Reading a predicted interface: a two-helix minibinder against a DUF4404 family protein

The target is a DUF4404 family protein from a Chloroflexota bacterium; the sequence used may be one domain of it.

Target sequence: MENSNLNKSLNDLNTELQQTEPTEKTQATVAALKQDVSPMVEQPDADHAPDYQSLGERLNLALVDLDVDHPKLSTAIRTVLDDLAAVGI

The binder is a minibinder of 88 residues, with two helices joined by a loop.

Starting binder sequence: SSMSLEEVEEIIERRIERMVRQAERNAELFIEKFAERFYAASETSGEAESPEAEREIRARAEQFLRQQLERFERNQARFLARLLRAAQ

Predicted starting complex, target first:
Amino acid sequence: MENSNLNKSLNDLNTELQQTEPTEKTQATVAALKQDVSPMVEQPDADHAPDYQSLGERLNLALVDLDVDHPKLSTAIRTVLDDLAAVGI
Amino acid sequence: SSMSLEEVEEIIERRIERMVRQAERNAELFIEKFAERFYAASETSGEAESPEAEREIRARAEQFLRQQLERFERNQARFLARLLRAAQ
Repeated sequence: MENSNLNKSLNDLNTELQQTEPTEKTQATVAALKQDVSPMVEQPDADHAPDYQSLGERLNLALVDLDVDHPKLSTAIRTVLDDLAAVGI
Repeated sequence: SSMSLEEVEEIIERRIERMVRQAERNAELFIEKFAERFYAASETSGEAESPEAEREIRARAEQFLRQQLERFERNQARFLARLLRAAQ
């Protein structure tokens, strides 16, 4: 059940990442998050648990860049962070 | 193998310390990046640093830090609840 919530929030984050038009200052951060999230969404049955700690750290840092310009994306990031915390990250 | 209560308490304490340090580092980075954006937007109006700009940057950084700490506290509570369920 908890991994199912995380898979849903990762899917939602991926959708928001695809729909976001980055600014010049946020383009690298958005692109890096797409690279981090795509494999987890495309291969949900693979073991991604070794990557969850570093994903959480990168998502927290990404909020520094994204919170002002991208409120919907930031909300999706926070939902993933909450679901990561629920599985012990 | 099971953990003692003292081991659980140590894990929680270390996690809290990491979360606080991360929030403080992120707030410092936020101040730097928000100030850069604030003064870049002012560049078209030709402005230098001012007391009003400094207050706005500080207020926004305090808001960011508060949001970060509230989320960390909520997440710590969820983590503790998970540990307690696993210890049944």

The starting design has no settled position on the target: the model gives no placement it is confident in, so no contact can be assigned to any binder residue yet. Each candidate below changes a few binder residues in the incumbent, the best design so far, and replaces it only if it is predicted to do better. Structures and outcomes alike are computed, not measured: these are effects a prediction model expects, and real binding may differ.

Q: The first candidate makes four replacements in the binder: F30→Y in helix 1, and R74→Y, N75→L and F79→S in helix 2. Does it beat the incumbent?

A: It comes out behind in the prediction, so the starting design stays. Tyrosine adds a hydroxyl to the ring at 30, position 74 gives up a positive charge, 75 turns from polar to greasy, and 79 shrinks from a large aromatic to a small polar residue. Neither design has a confident placement, so no contacts explain the result.

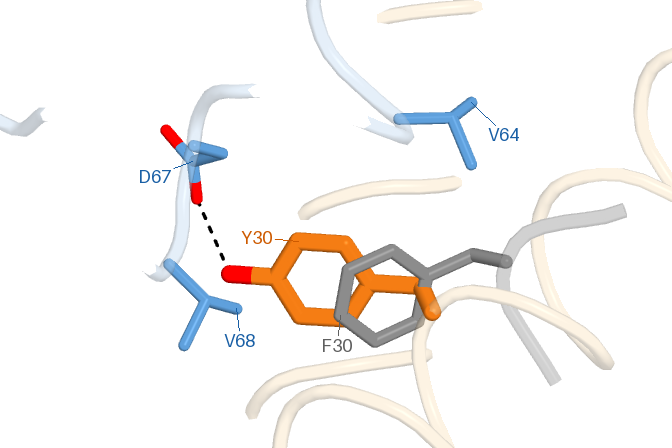
Close-up of F30→Y, with the old side chain in gray, the new one in orange and target residues V64, D67 and V68 in blue. Here and below, any dashes link polar atoms that lie close in one sampled model; the text goes by what most predictions agree on, which may be fewer bonds.

Q: Next, Q22→N, N26→V and R37→Q in helix 1 are combined with N75→Q in helix 2 of the binder. What happens?

A: This candidate is predicted to diminish binding, and the incumbent is unchanged. Residue 22 keeps its amide on a shorter side chain, 26 becomes hydrophobic, 37 loses its charge, and 75 keeps its amide on a longer side chain. Again neither binder is placed with confidence, and the cause stays open.

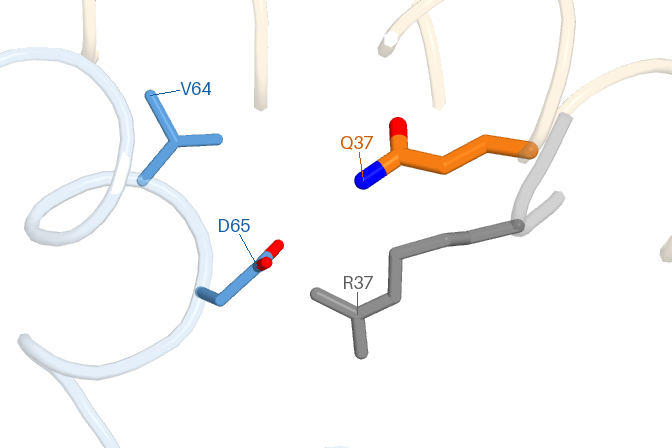
Close-up of R37→Q, with target residues V64 and D65.

Q: A smaller candidate swaps two binder phenylalanines for flexible, non-aromatic side chains: F30→M in helix 1 and F64→L in helix 2. Better or worse?

A: Worse: the pair is expected to reduce affinity, and the starting design remains the incumbent. Both positions stay hydrophobic but lose their rings. With no reliable placement before or after, the model doesn't show what either residue would touch.

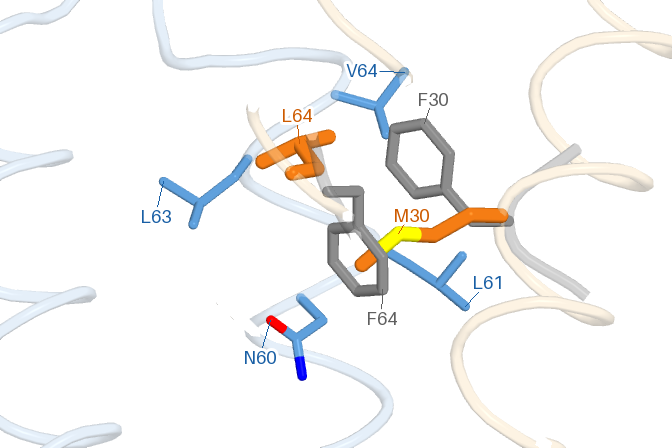
Close-up of F64→L and F30→M, with target residues N60, L61, L63 and V64.

Q: Now charge is changed on both binder helices, with K33→E in helix 1 and R78→A in helix 2. How does the candidate fare?

A: It falls behind in the prediction and is not carried forward. Position 33 flips from positive to negative, while 78 loses both its charge and most of its length. Without a confident placement on either side, the contacts can't say which change matters.

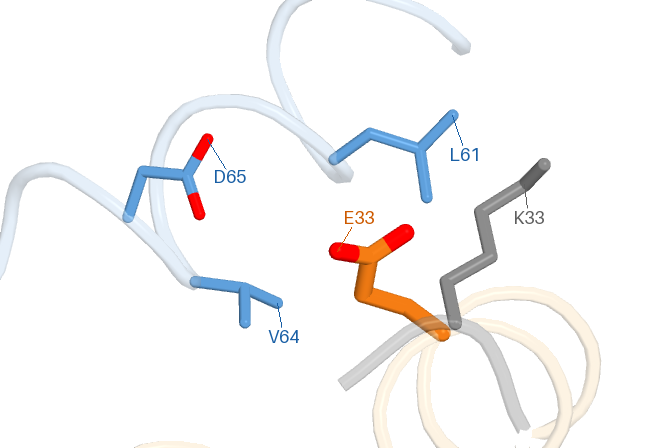
Close-up of K33→E, with target residues L61, V64 and D65.

Q: Four helix 2 replacements come together in the binder: F64→L, Q67→E, N75→H and R82→N. What does the model make of them?

A: This candidate comes out far ahead in the prediction and becomes the new incumbent. It is also the first with a confident placement. Binder L64 rests against target L63 and V64, and E67 forms a salt bridge with target R78. H75 hydrogen-bonds to the side chain and backbone of target D82 and also touches A85 and A86, while N82 has no steady contact. A likely contributor is the negative charge now facing target R78, though the four changes can't be separated. F64→L was also in a losing pair, so it isn't enough in every setting.

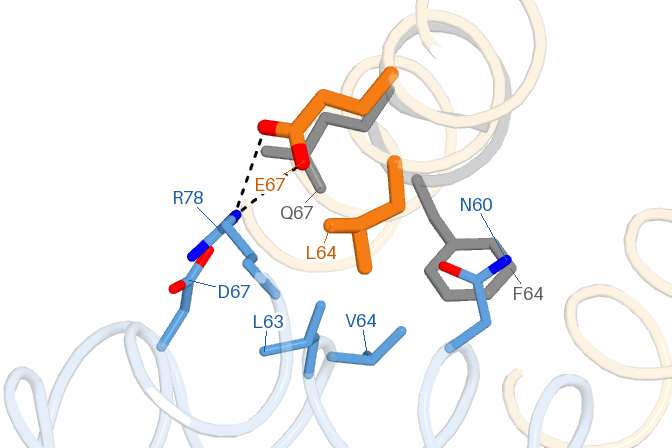
Close-up of F64→L and Q67→E, with target residues N60, L63, V64, D67 and R78.

Q: From this incumbent, the next candidate takes K33→L and R37→N in binder helix 1, and E67→R and R71→Q in helix 2. Does the interface hold?

A: No: binding is predicted to diminish greatly, the confident placement disappears, and the incumbent stays. Before the change, K33 lay against target L61 and V64 and paired with D65, which R37 also paired with. E67 paired with target R78, and R71 touched L81, D82 and A85 despite sitting near R78, a like charge. The probable problem is charge: two positive partners of D65 are gone, and an arginine now faces R78.

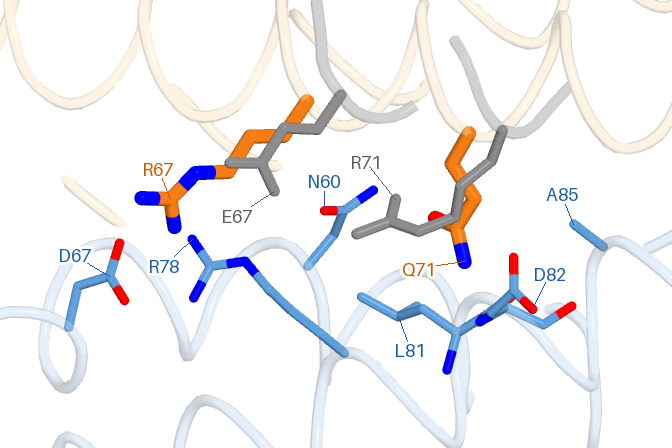
Close-up of R71→Q and E67→R, with target residues N60, D67, R78, L81, D82 and A85.

Q: G46→D in the binder's loop is joined by A53→K, R58→E and H75→Q in helix 2. Which way does this go?

A: It is expected to enhance affinity, and all four replacements are carried forward. Positions 46, 53 and 58 have no steady target contact before or after. H75 gives up its hydrogen bonds to target D82, and Q75 lies instead against A85, G88 and I89. The whole binder shifts: R15 gains a hydrogen bond to the backbone of target I89, and F30 and F34 reach V68, while R25 loses E57 and F30 loses N60. The gain may reflect the new position as a whole, not any one side chain.

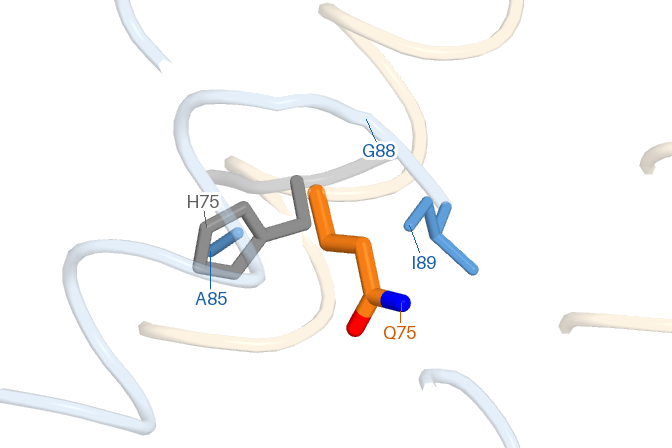
Close-up of H75→Q, with target residues A85, G88 and I89.

Q: Three helix 1 replacements in the binder, R18→L, L29→Y and F30→L, are made alongside R74→Y in helix 2. Is this an improvement?

A: The candidate comes out behind in the prediction, so the incumbent stands. R18 had paired with target E57, and L18 has no steady contact. Y29 sits more firmly on target L61 than L29 did, but L30 keeps only V64 where F30 also reached V68. Y74 trades a salt bridge with target D82 for contact with A85 and A86. Losing two positive partners for acidic residues plausibly outweighs the added greasy contact.

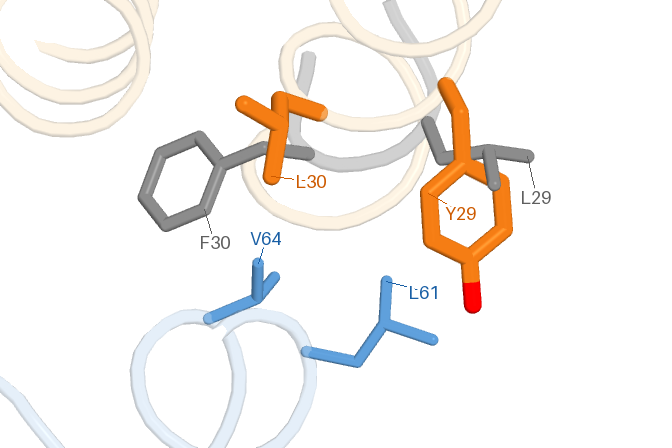
Close-up of L29→Y and F30→L, with target residues L61 and V64.

Q: The binder now takes N26→V, L29→E and F30→M in helix 1, plus E70→R in helix 2. Does it gain or lose?

A: It gains: binding is predicted to be boosted, and this becomes the incumbent. V26 touches target E57 and L61, where N26 touched L61 and V64. E29 rests on L61, which L29 only grazed. M30 reaches N60, L61 and V64, giving up V68, and R70 comes just within reach of D82. Elsewhere, binder Q22 gains a hydrogen bond to target Q53. Methionine's long, flexible side chain may suit this stretch, but the same F30→M was in an earlier losing pair, and here it arrives with three other changes.

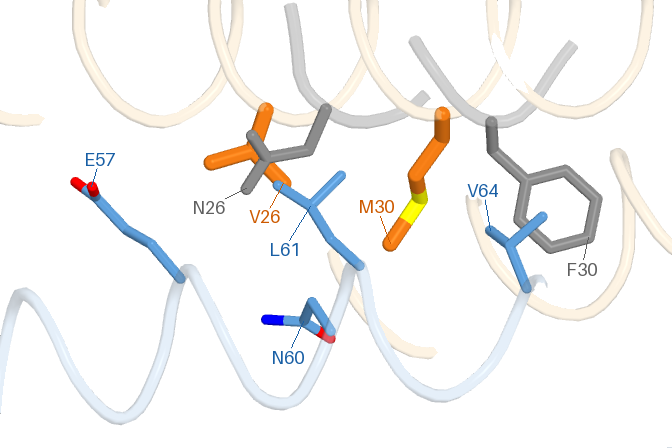
Close-up of F30→M and N26→V, with target residues E57, N60, L61 and V64.

Q: Two binder side chains are cut back to alanine in helix 1, Q22→A and R37→A, while helix 2 takes R74→H and F79→M. What is the result?

A: Affinity is expected to be sharply reduced; the confident placement is lost and the incumbent stays. Q22 had hydrogen-bonded to target Q53, and R37 to the backbone of V64. R74 had lain on A85 and A86, and F79 had just reached G88. Alanine's side chain can't form hydrogen bonds, which probably accounts for part of the fall.

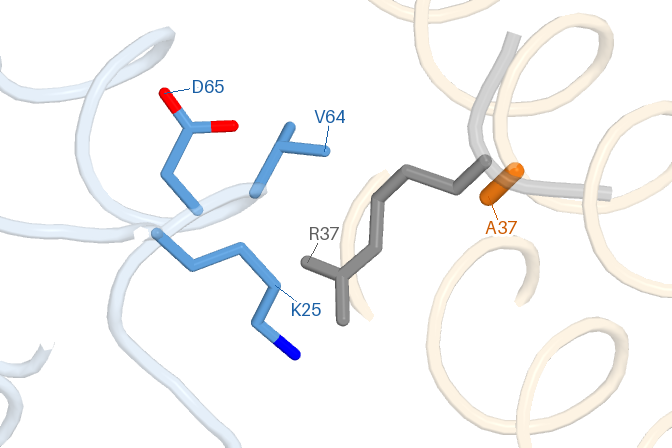
Close-up of R37→A, with target residues K25, V64 and D65.

Q: Only helix 2 of the binder changes here, with R70→Y and Q75→N. How much do they matter?

A: A great deal, it seems: the candidate comes out far behind in the prediction and is dropped. Y70 loses the faint contact R70 had with target D82, yet N75 still touches A85 and G88, just as Q75 did. Nearby, binder R71 loses D82 and R74 loses A85, while R78 gains a salt bridge with target E2. These modest shifts don't fully explain so large a drop.

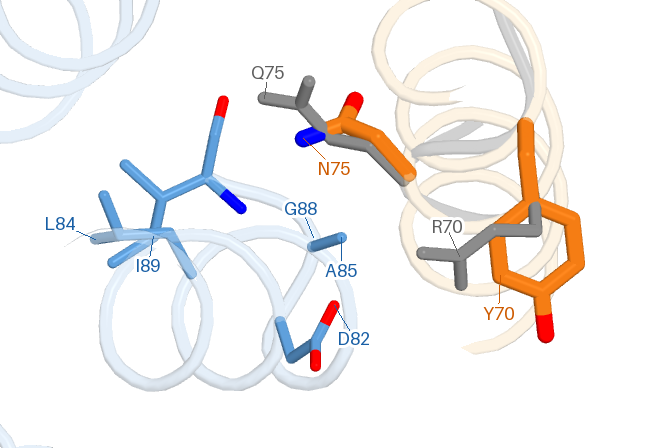
Close-up of Q75→N and R70→Y, with target residues D82, L84, A85, G88 and I89.

Q: Two binder arginines are replaced: R37→Q in helix 1 and R78→A in helix 2. Can the interface spare them?

A: In the model, yes. The candidate comes out ahead and is the new incumbent. Q37 keeps the hydrogen bond to the backbone of target V64, and no longer puts a positive charge near target K25, which may help. A78 gives up a hydrogen bond to the backbone of A86 and keeps only light touches on the target's last residues, from A85 to G88. Both replacements had sat in losing sets before, so their value seems to depend on the surroundings.

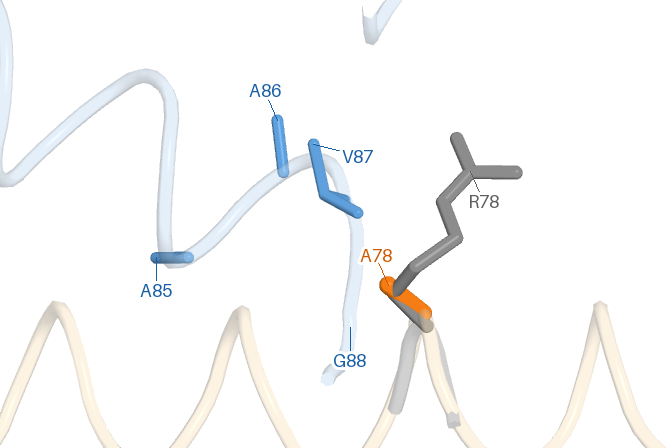
Close-up of R78→A, with target residues A85, A86, V87 and G88.

Q: Four helix 1 positions of the binder change at once: R25→F, E29→P, K33→E and F34→I. Where does this lead?

A: To a large predicted loss of binding, with no confident placement left; the incumbent is kept. R25 had paired with target E57, E29 had rested on L61, K33 had touched L61 and V64 while pairing with D65, and F34 had lain on V64. Removing one positive charge beside an acidic residue and reversing another is a likely part of the cause.

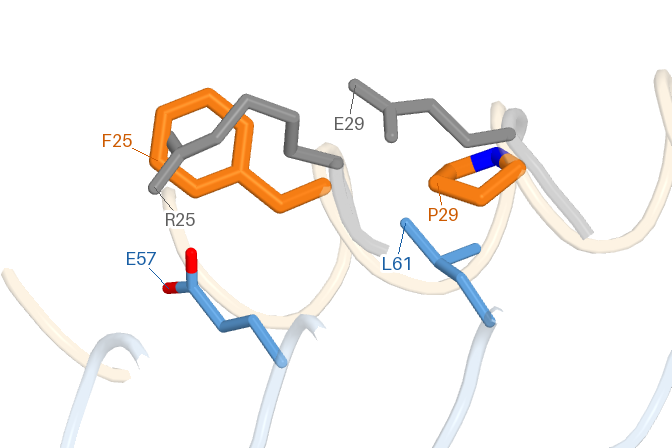
Close-up of R25→F and E29→P, with target residues E57 and L61.

Q: What if the binder takes Q22→M and K33→S in helix 1, and R60→N and Q63→R in helix 2?

A: The candidate is expected to reduce affinity by a wide margin, and the incumbent stays, though this time the binder is still placed. M22 leaves target Q53 for E57 and L61. S33 loses the salt bridge with D65 and only grazes V64. N60 has no steady contact, where R60 had hydrogen-bonded to the backbone of V64, paired with D67 and touched V68. R63 loses Q63's slight contact with R78. Short, uncharged side chains at 33 and 60 can't pair with the target's acids, which probably weighs heavily.

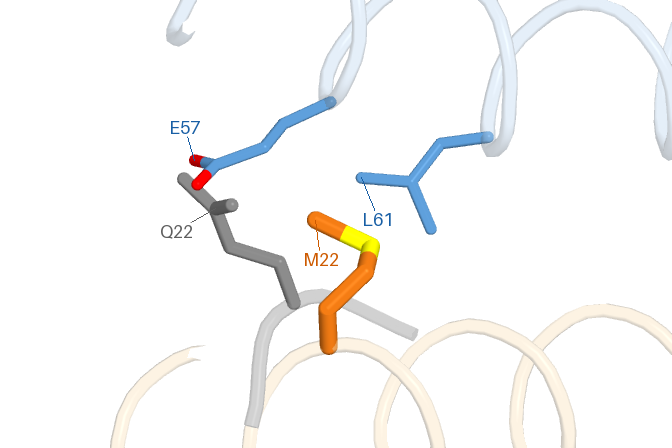
Close-up of Q22→M, with target residues E57 and L61.

Q: Another candidate alters charged binder residues on both helices: K33→H in helix 1, with R60→F, E67→Q and R71→N in helix 2. Does it hold up?

A: It comes out far behind in the prediction, loses its confident placement, and leaves the incumbent in charge. K33 had paired with target D65, R60 with D67, E67 with R78 and R71 with D82. Three of the four replacements carry no charge, and histidine is often neutral, so the loss of several charge pairs together is the natural suspect.

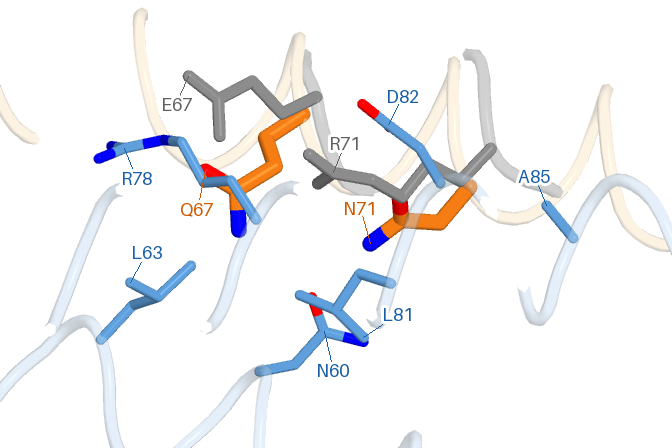
Close-up of R71→N and E67→Q, with target residues N60, L63, R78, L81, D82 and A85.

Q: Two helix 1 replacements remain to be weighed in the binder: Q22→N, which shortens an amide, and A40→E, which adds a charge. Up or down?

A: Neither: the candidate comes out level with the incumbent in the prediction and isn't adopted. N22 keeps the hydrogen bond to target Q53 but not the closer packing, and position 40 has no steady contact either way. Binder M19 loses Q53, while V26 trades L61 for N60. Keeping the amide may be what preserves the balance.

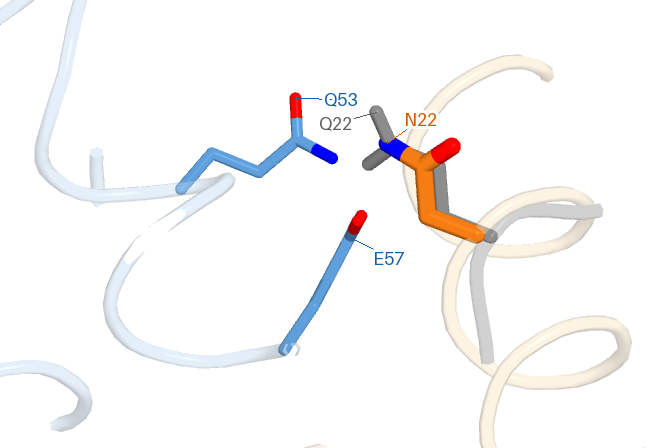
Close-up of Q22→N, with target residues Q53 and E57.

The best design overall is therefore the one that took R37→Q and R78→A, and it is predicted to be far better than the start.

Final binder sequence: SSMSLEEVEEIIERRIERMVRQAERVAEEMIEKFAEQFYAASETSDEAESPEKEREIEARAEQLLREQLRRFERQQAAFLANLLRAAQ

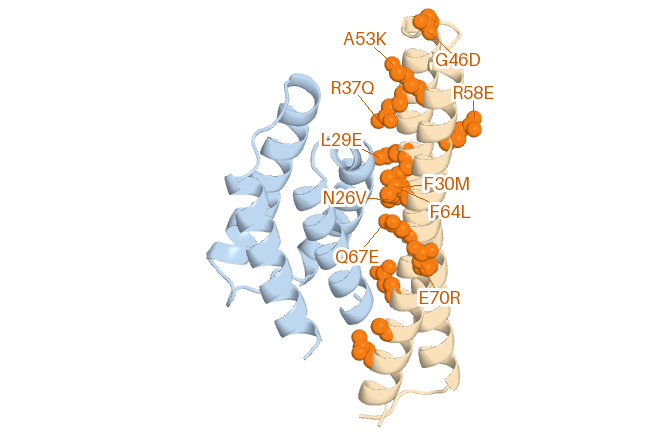
The whole final complex, with the target in pale blue, the binder in pale orange, and the side chains that differ from the start as orange spheres.

What does this target want from a binder? The predictions favor charge pairs around a small greasy core. In helix 1, they favor positive residues at 25 and 33, facing target E57 and D65; every replacement tried at 33 (E, L, S and H) was in a losing set. In helix 2, they favor arginine at 60, 71 and 74, near target D67 and D82, and glutamate at 67, facing target R78.

Between these pairs, hydrophobic side chains suit target L61, L63 and V64: V26, M30 and F34 from helix 1 and L64 from helix 2. Methionine at 30 and leucine at 64 each also appeared in a losing set, so they are favored in this context, not everywhere.

Polar side chains do the rest. An amide at 22 meets target Q53, glutamine at 37 reaches the backbone of V64, and glutamine at 75 lies by A85 and G88. Asparagine at 75 kept those contacts but was in a losing pair, for reasons that remain unclear.

The predictions advise against placing a positive charge at 67, a negative one at 33, or short or uncharged side chains where the binder meets the target's acids. Nearly all these changes came in groups, so each lesson about a single position is a well-supported guess, not an isolated result.